Researcher: The target, a putative Se/S carrier protein-like domain-containing protein from Bacteroidota, is: MSTYIFTFESIHHVLKAEKILLSHSISFEIIPTPQDLSTNCGMVIRFSEVDTGQIKKILKEAGLNFEVFKRQQ

The starting antibody Fv is: VH: EVKLEESGGGLVQPGGSMKLSCATSGFNVEKYAIDWVRQSPEKGLEWVAEIINRLGVQATYYAESVKGRFTISRDDSKRRVYLQMNTLRAEDTGIYYCTGLDLKDDPFTYWGQGTLVTVSA VL: DVVMTQTPLSLPVSLGNQASISCRSSQSLLDLGGNTYLHWYLQKPGQSPKLLIYKASNRFSGVPDRFSGSGSGTDFTLKISRVEAEDLGVYFCSQGQTFPSTFGSGTKLEIK

Predicted complex (target, then binder):
Amino acid sequence: MSTYIFTFESIHHVLKAEKILLSHSISFEIIPTPQDLSTNCGMVIRFSEVDTGQIKKILKEAGLNFEVFKRQQ
Amino acid sequence: EVKLEESGGGLVQPGGSMKLSCATSGFNVEKYAIDWVRQSPEKGLEWVAEIINRLGVQATYYAESVKGRFTISRDDSKRRVYLQMNTLRAEDTGIYYCTGLDLKDDPFTYWGQGTLVTVSA
Amino acid sequence: DVVMTQTPLSLPVSLGNQASISCRSSQSLLDLGGNTYLHWYLQKPGQSPKLLIYKASNRFSGVPDRFSGSGSGTDFTLKISRVEAEDLGVYFCSQGQTFPSTFGSGTKLEIK
């Protein structure tokens, strides 16, 4: 099972991303940053089993900057 | 009811230090960040620093003009937020407000009365 | 940082007349989620600022309906339909879309 971690510049950006994802009925989780990643905000958004292409497009069009990390479980 | 009261302002020489305190009450730390905003005739309203507690994570953010010189901190047992200001400069002069920023939509929803900080030789 | 430009800097008005204050951002505040993080504050003489309008057009609790906000993108307007003496003071806009939050320079509403 693949999971995808999206990291953002701040908690404000994570919360803005959350609102956008909810408005598009996209499933996600907000979690503390995994210990093997380093971010300025300490929170990240996790997605399971998805094609992240649509998510990247939606967030980029909203003016959000992010990085994506793939995890295998 | 949310209440914010600042204290600790006064006169200080350039290069000096000062610690501001903000008493908070009626405050849901998951819904509101605490931000310091300052006001001067020359620059108007200027965001200074923020402390957020959410999902067990504490984060702090600083304006570029104060980064490395100012430190925001929180003592939840005393319901206080502090702003430690070091290496003060004349351009740091202003009224410093403690504010409650609503994390839902990011307005500065609640403002204290302000405390004056004057940095002059 | 996003620069917020307010016009006019000073607005003399007769009581009972309409007032209109402009706020312009140096970049678009458009949000695809339907939120525009543009806020308005009033600082009455001798007081701290207080929230008036959030998300461009929503009146905060206790704000009279003679205050209305509008606009999108880079151009925003605050209108006061019938100015009262208690409305006098300095009006500020701010944006919360792009970190860090930034404020306009203020518009002083005063008696003509």

Where do they meet?

Modeller: The structures are models, so every effect on binding is a prediction. Numbering runs sequentially along each chain. VH covers a largely hydrophobic target patch of I11, L15, I30, P32 and M43. Both chains meet the target's helical H12, K16 and K19, and VL reaches E61 and A62.

Researcher: What do VH N28D and T109V do with VL G33L and T36N? Only G33 touches the target, grazing S23.

Modeller: Computed binding goes up, making this the working design. VL L33 packs against K19 and S23, and VH R54 gains L15. Leucine plausibly fills space that glycine leaves empty, though its contribution isn't isolated.

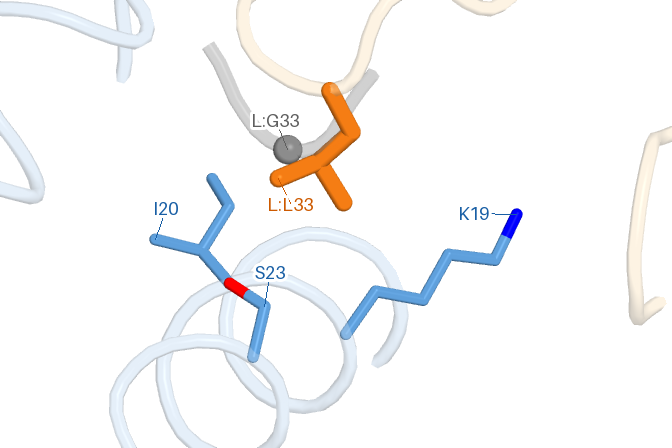
VL G33L beside K19, I20 and S23, with old side chains gray, new ones orange and target residues blue. Here and below, any dashes link polar atoms that lie close in one sampled model; a bond that most other predictions lack is treated as absent in the text.

Researcher: What about VH L55Q, L101I and D106P with VL F99Y? L55 contacts I30 and M43, F99 rests on H12, and the others brush H12.

Modeller: Computed binding goes down sharply, with no reliable pose. Glutamine may suit the hydrophobic patch poorly, and proline may distort CDR-H3.

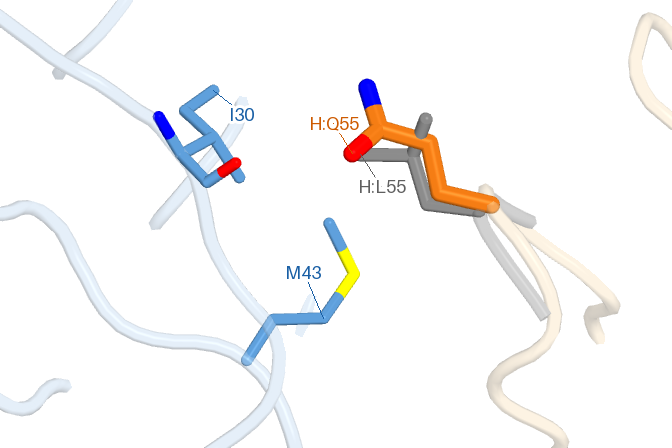
VH L55Q overlaid on the earlier pose, near I30 and M43.

Researcher: And VH I52E with VL F99K? Both original residues pack against H12, and I52 also against I11.

Modeller: Computed binding goes far down, and the placement is uncertain. Burying charges in place of nonpolar side chains is probably costly.

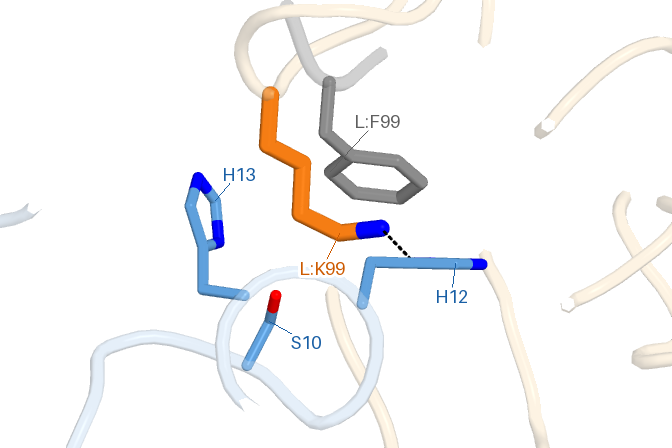
VL F99K near S10, H12 and H13.

Researcher: Take VH D106R alone, where aspartate only skims H12.

Modeller: Computed binding goes down. Arginine hydrogen-bonds to H12 and other polar contacts form, but VH D105 loses its salt bridge to K19. Positive charge may be unwelcome near the target's lysines.

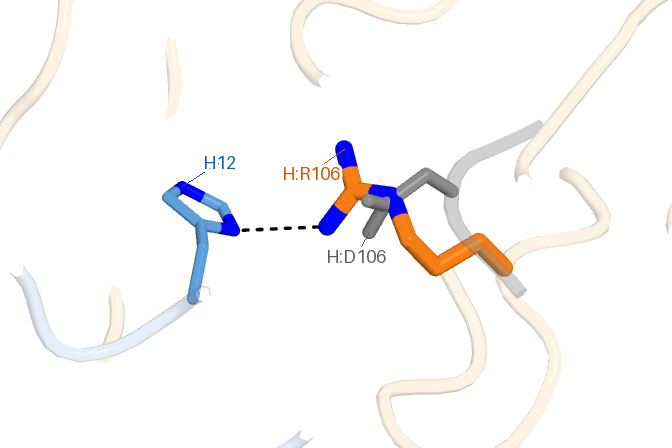
VH D106R beside H12.

Researcher: Consider VH I52F, R54N and V57I with VL F99I. These positions cover I11 and H12; L15; P32, G42 and M43; and H12, respectively.

Modeller: Computed binding goes down a long way. F52 trades H12 for M43, N54 loses contact, I57 loses P32, and I99 only grazes the target. Neighbours lose hydrophobic contacts too, suggesting that shape matters as well as greasiness.

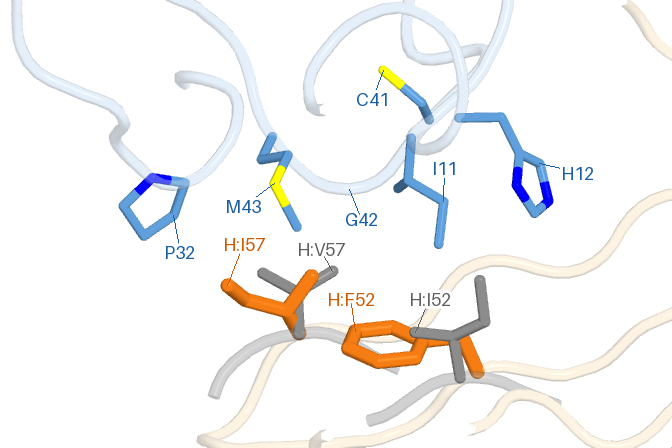
VH V57I and I52F among I11, H12, P32, G42 and M43.

Researcher: How about VH V57N and L101Q? V57 lies against P32, G42 and M43, while L101 brushes H12.

Modeller: No dependable pose emerges, and computed binding goes down steeply. Polar amides may pay for shedding water without finding partners.

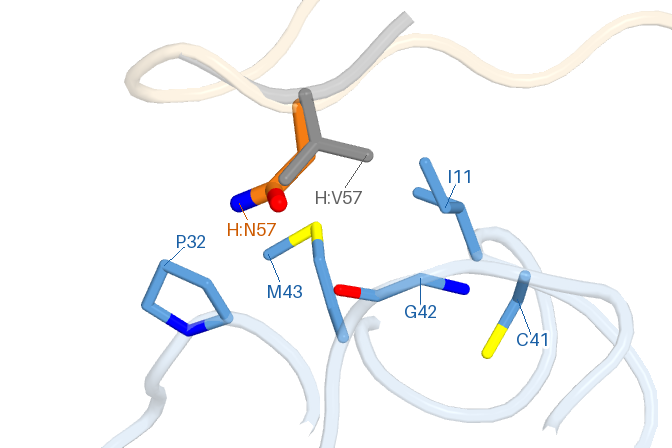
VH V57N overlaid on the earlier pose, near P32, G42 and M43.

Researcher: VL L32 contacts E61 and A62. What does L32V do?

Modeller: Computed binding goes up, and the mutation joins the working design. Valine keeps A62, while VL L33 gains I20 and Y37 hydrogen-bonds to K19. The shorter side chain may let CDR-L1 settle closer.

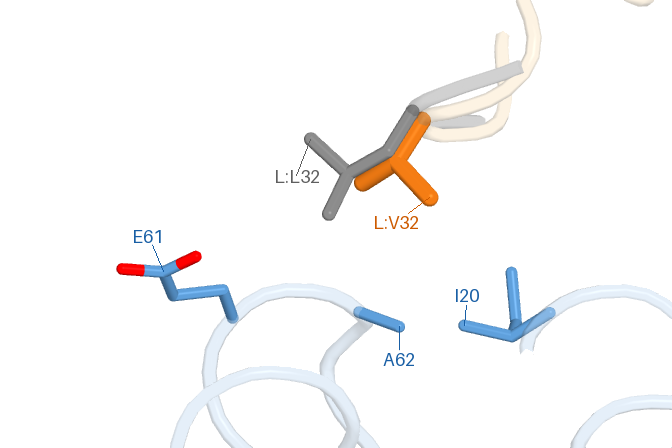
VL L32V near I20, E61 and A62.

Researcher: And VH K104Q with VL Y37W? Both positions hydrogen-bond to K19, K104 through its backbone.

Modeller: Here computed binding goes down. The backbone bond survives, but tryptophan hardly reaches K19, and the VH D105 salt bridge and VL Q97 backbone bond to K16 disappear. Losing tyrosine's hydroxyl may unsettle this network.

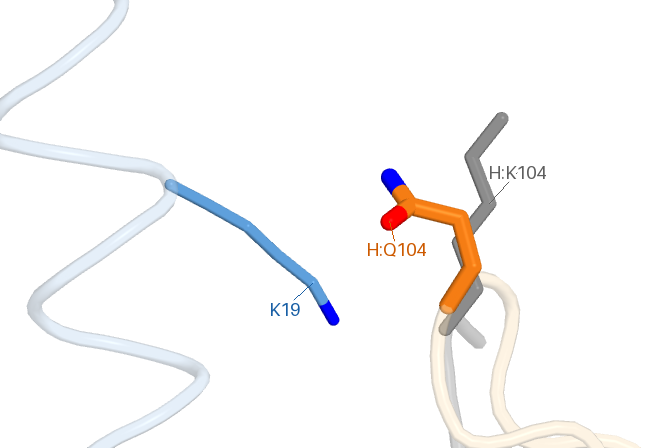
VH K104Q beside K19.

Researcher: What about VH V57K with VL L33T, Y37V and G96S? V57 covers P32, G42 and M43; L33 covers K19, I20 and S23; Y37 bonds to K19; G96 skims K16.

Modeller: Computed binding goes down heavily. K57 keeps only P32, T33 makes glancing contact, and V37 and S96 make none that lasts. Both chains appear to lose packing.

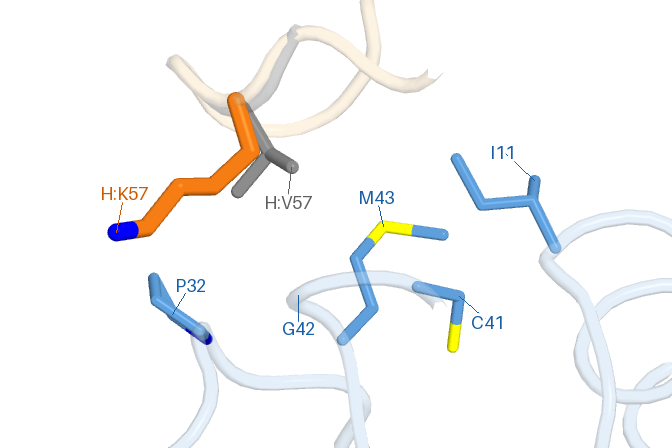
VH V57K near P32, G42 and M43.

Researcher: Take VH I52R with VL Q97D. I52 sits against I11 and H12, and Q97 hydrogen-bonds to K16.

Modeller: The variant has no credible pose, and computed binding goes far down. Aspartate could in principle pair with K16, but arginine is probably too long and charged for isoleucine's place.

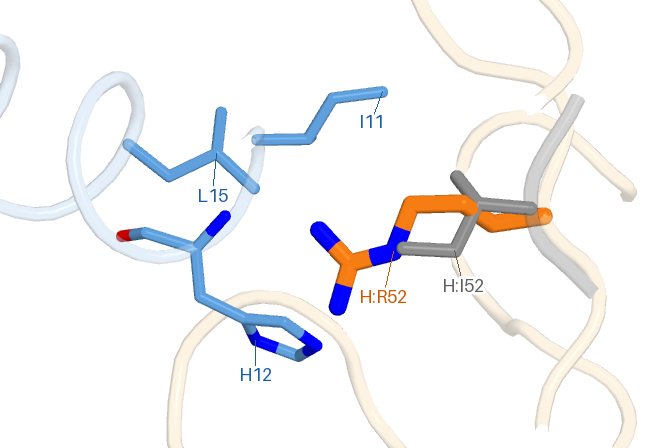
VH I52R overlaid on the earlier pose, near I11, H12 and L15.

Researcher: VH R54 leans on L15. What happens with R54S?

Modeller: It makes computed binding go down. Serine just brushes M43, suggesting that arginine's long carbon stem supplies useful packing.

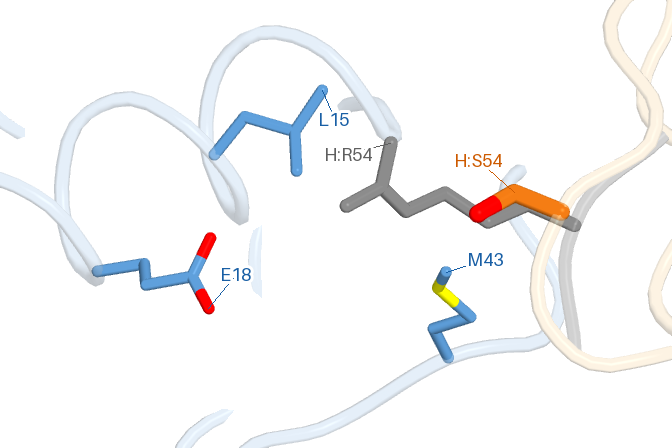
VH R54S near L15, E18 and M43.

Researcher: And R54S combined with VH L55R, A59T and VL Y37P? Besides the L15 contact, L55 meets I30 and M43, A59 meets I11, and Y37 bonds to K19.

Modeller: Computed binding goes down greatly. R55 forms a salt bridge with E18 but gives up M43, T59 adds C41, and both VL P37 and VH K104 lose their bond to K19. The new contacts apparently cannot compensate.

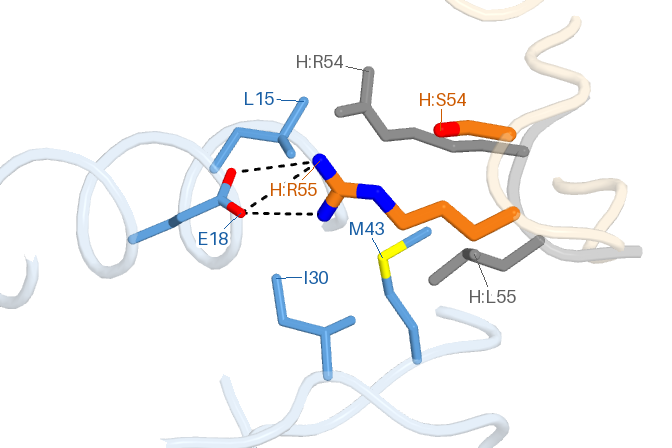
VH L55R and R54S near L15, E18, I30 and M43.

Researcher: What does VL L33N do, given leucine's packing against K19, I20 and S23?

Modeller: Computed binding goes down. Asparagine hydrogen-bonds to S23, but that packing is lost, as are the VH D105 salt bridge and the VL V32 contact with A62. Nonpolar coverage seems more valuable here.

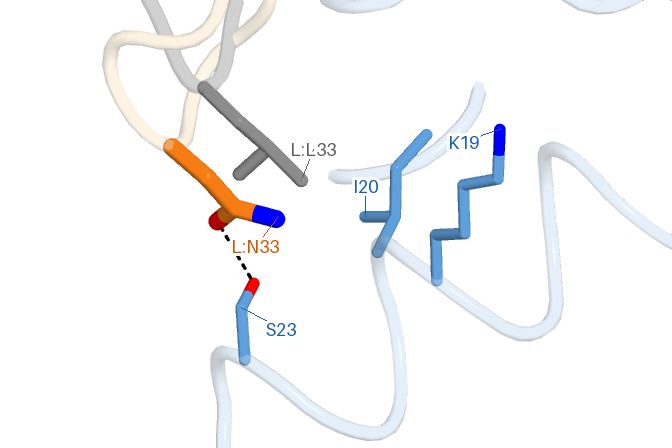
VL L33N beside K19, I20 and S23.

Researcher: Consider VH A59W and K104E with VL L33Y and F99H. The originals contact I11; K19; K19, I20 and S23; and H12, respectively.

Modeller: Computed binding goes down sharply, leaving no trustworthy pose. The large rings at VH 59 and VL 33 may crowd the interface.

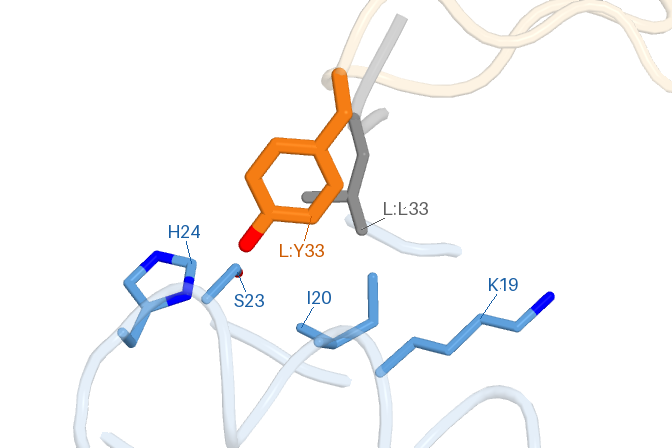
VL L33Y overlaid on the earlier pose, near K19, I20, S23 and H24.

Researcher: How about VH V109T with VL V32D, L33G and Q97E? V109 has no steady contact, V32 touches A62, L33 covers K19, I20 and S23, and Q97 bonds to K16.

Modeller: Down goes computed binding, by a wide margin, and the pose is unresolved. Glycine removes leucine's packing surface, and aspartate may repel the target's E61.

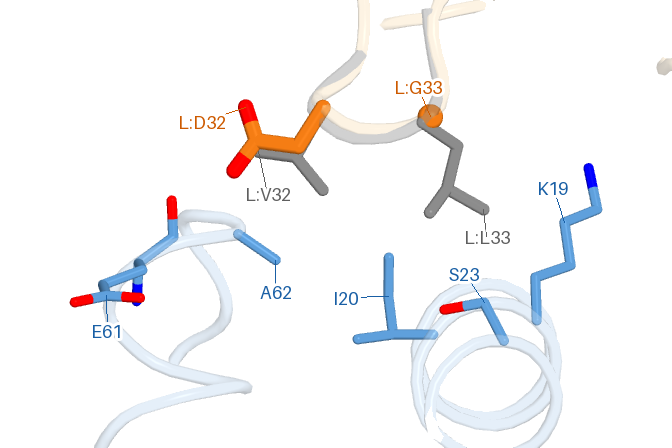
VL V32D and L33G overlaid on the earlier pose, near K19, I20, S23, E61 and A62.

Researcher: And VH V57P, L101Y and D106G with VL F99Y? V57 contacts P32, G42 and M43, F99 packs against H12, and the others graze H12.

Modeller: Computed binding goes far down, without a reliable pose. Proline and glycine could reshape the loops, but the cause can't be separated out.

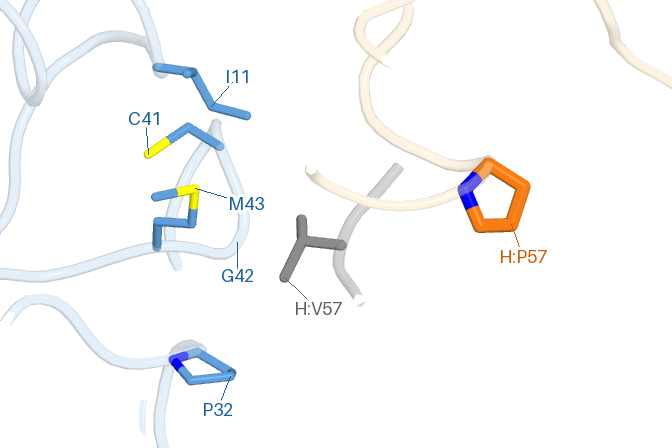
VH V57P overlaid on the earlier pose, near P32, G42 and M43.

Researcher: What about VH R54L with VL S101L? R54 rests on L15, and S101 has no steady target contact.

Modeller: Computed binding goes up, and both enter the working design. VH L54 packs against M43, while VL L101 stays off the target. Leucine likely offers the hydrophobic surface that serine lacks at VH 54, though the VL mutation could contribute indirectly.

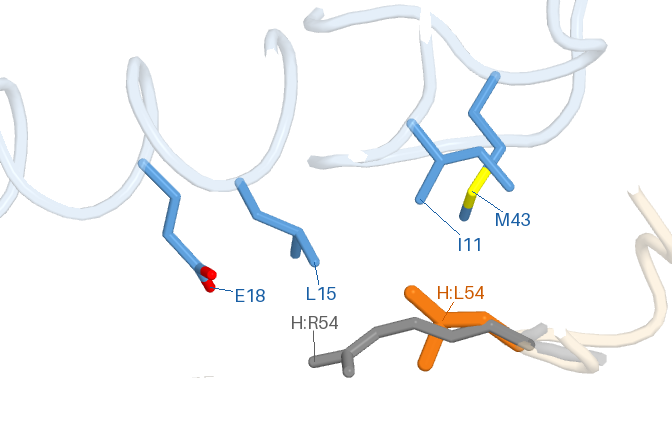
VH R54L near I11, L15, E18 and M43.

Researcher: Take VH I52G, L54I and L103Q with VL L33D. These positions cover I11 and H12; M43; L15; and K19, I20 and S23, respectively.

Modeller: Computed binding goes down steeply, and the placement is uncertain. Stripping hydrophobic side chains from both chains is the likely cause.

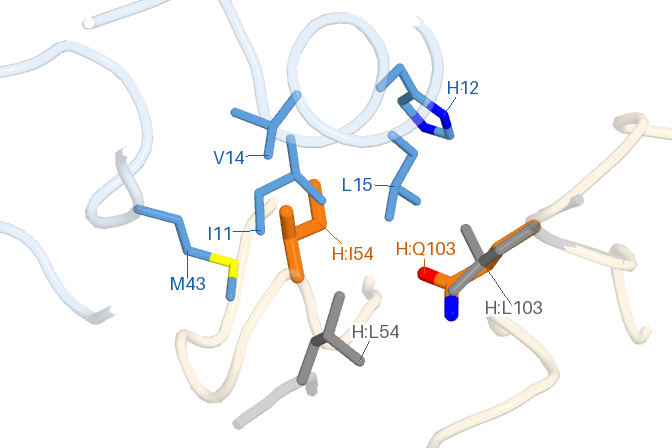
VH L54I and L103Q overlaid on the earlier pose, near I11, H12, L15 and M43.

Researcher: Which design comes out best?

Modeller: The one carrying VH N28D, R54L and T109V with VL L32V, G33L, T36N and S101L. Its computed binding is far above the start's, and its modelled interface is confident: VH: EVKLEESGGGLVQPGGSMKLSCATSGFDVEKYAIDWVRQSPEKGLEWVAEIINLLGVQATYYAESVKGRFTISRDDSKRRVYLQMNTLRAEDTGIYYCTGLDLKDDPFVYWGQGTLVTVSA VL: DVVMTQTPLSLPVSLGNQASISCRSSQSLLDVLGNNYLHWYLQKPGQSPKLLIYKASNRFSGVPDRFSGSGSGTDFTLKISRVEAEDLGVYFCSQGQTFPLTFGSGTKLEIK

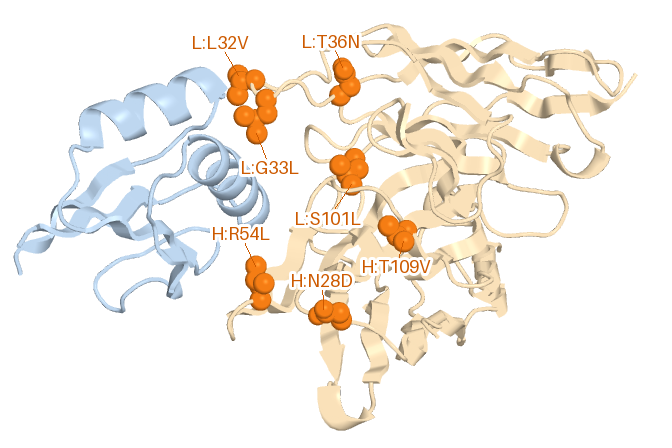
The final complex, target pale blue and binder pale orange, with changed side chains as orange spheres.

Researcher: So what does this target want?

Modeller: The predictions favor aliphatic side chains on its hydrophobic patch: VH I52, L54, L55, V57 and L103, with small A59 beside I11. In VL, they favor compact V32 at A62 and L33 across K19, I20 and S23. The best design also keeps VH E50 and VL F99 at H12, VH Y61 at I11's backbone, VL Q97 at K16, and VH D105, VL Y37 and the VH K104 backbone at K19.

They argue against serine at VH 54, arginine at VH 106 and asparagine at VL 33. Less certainly, since those mutations come in groups, they discourage new charges, prolines or bulky rings at the packed positions. A new hydrogen bond or salt bridge does not appear to repay lost packing.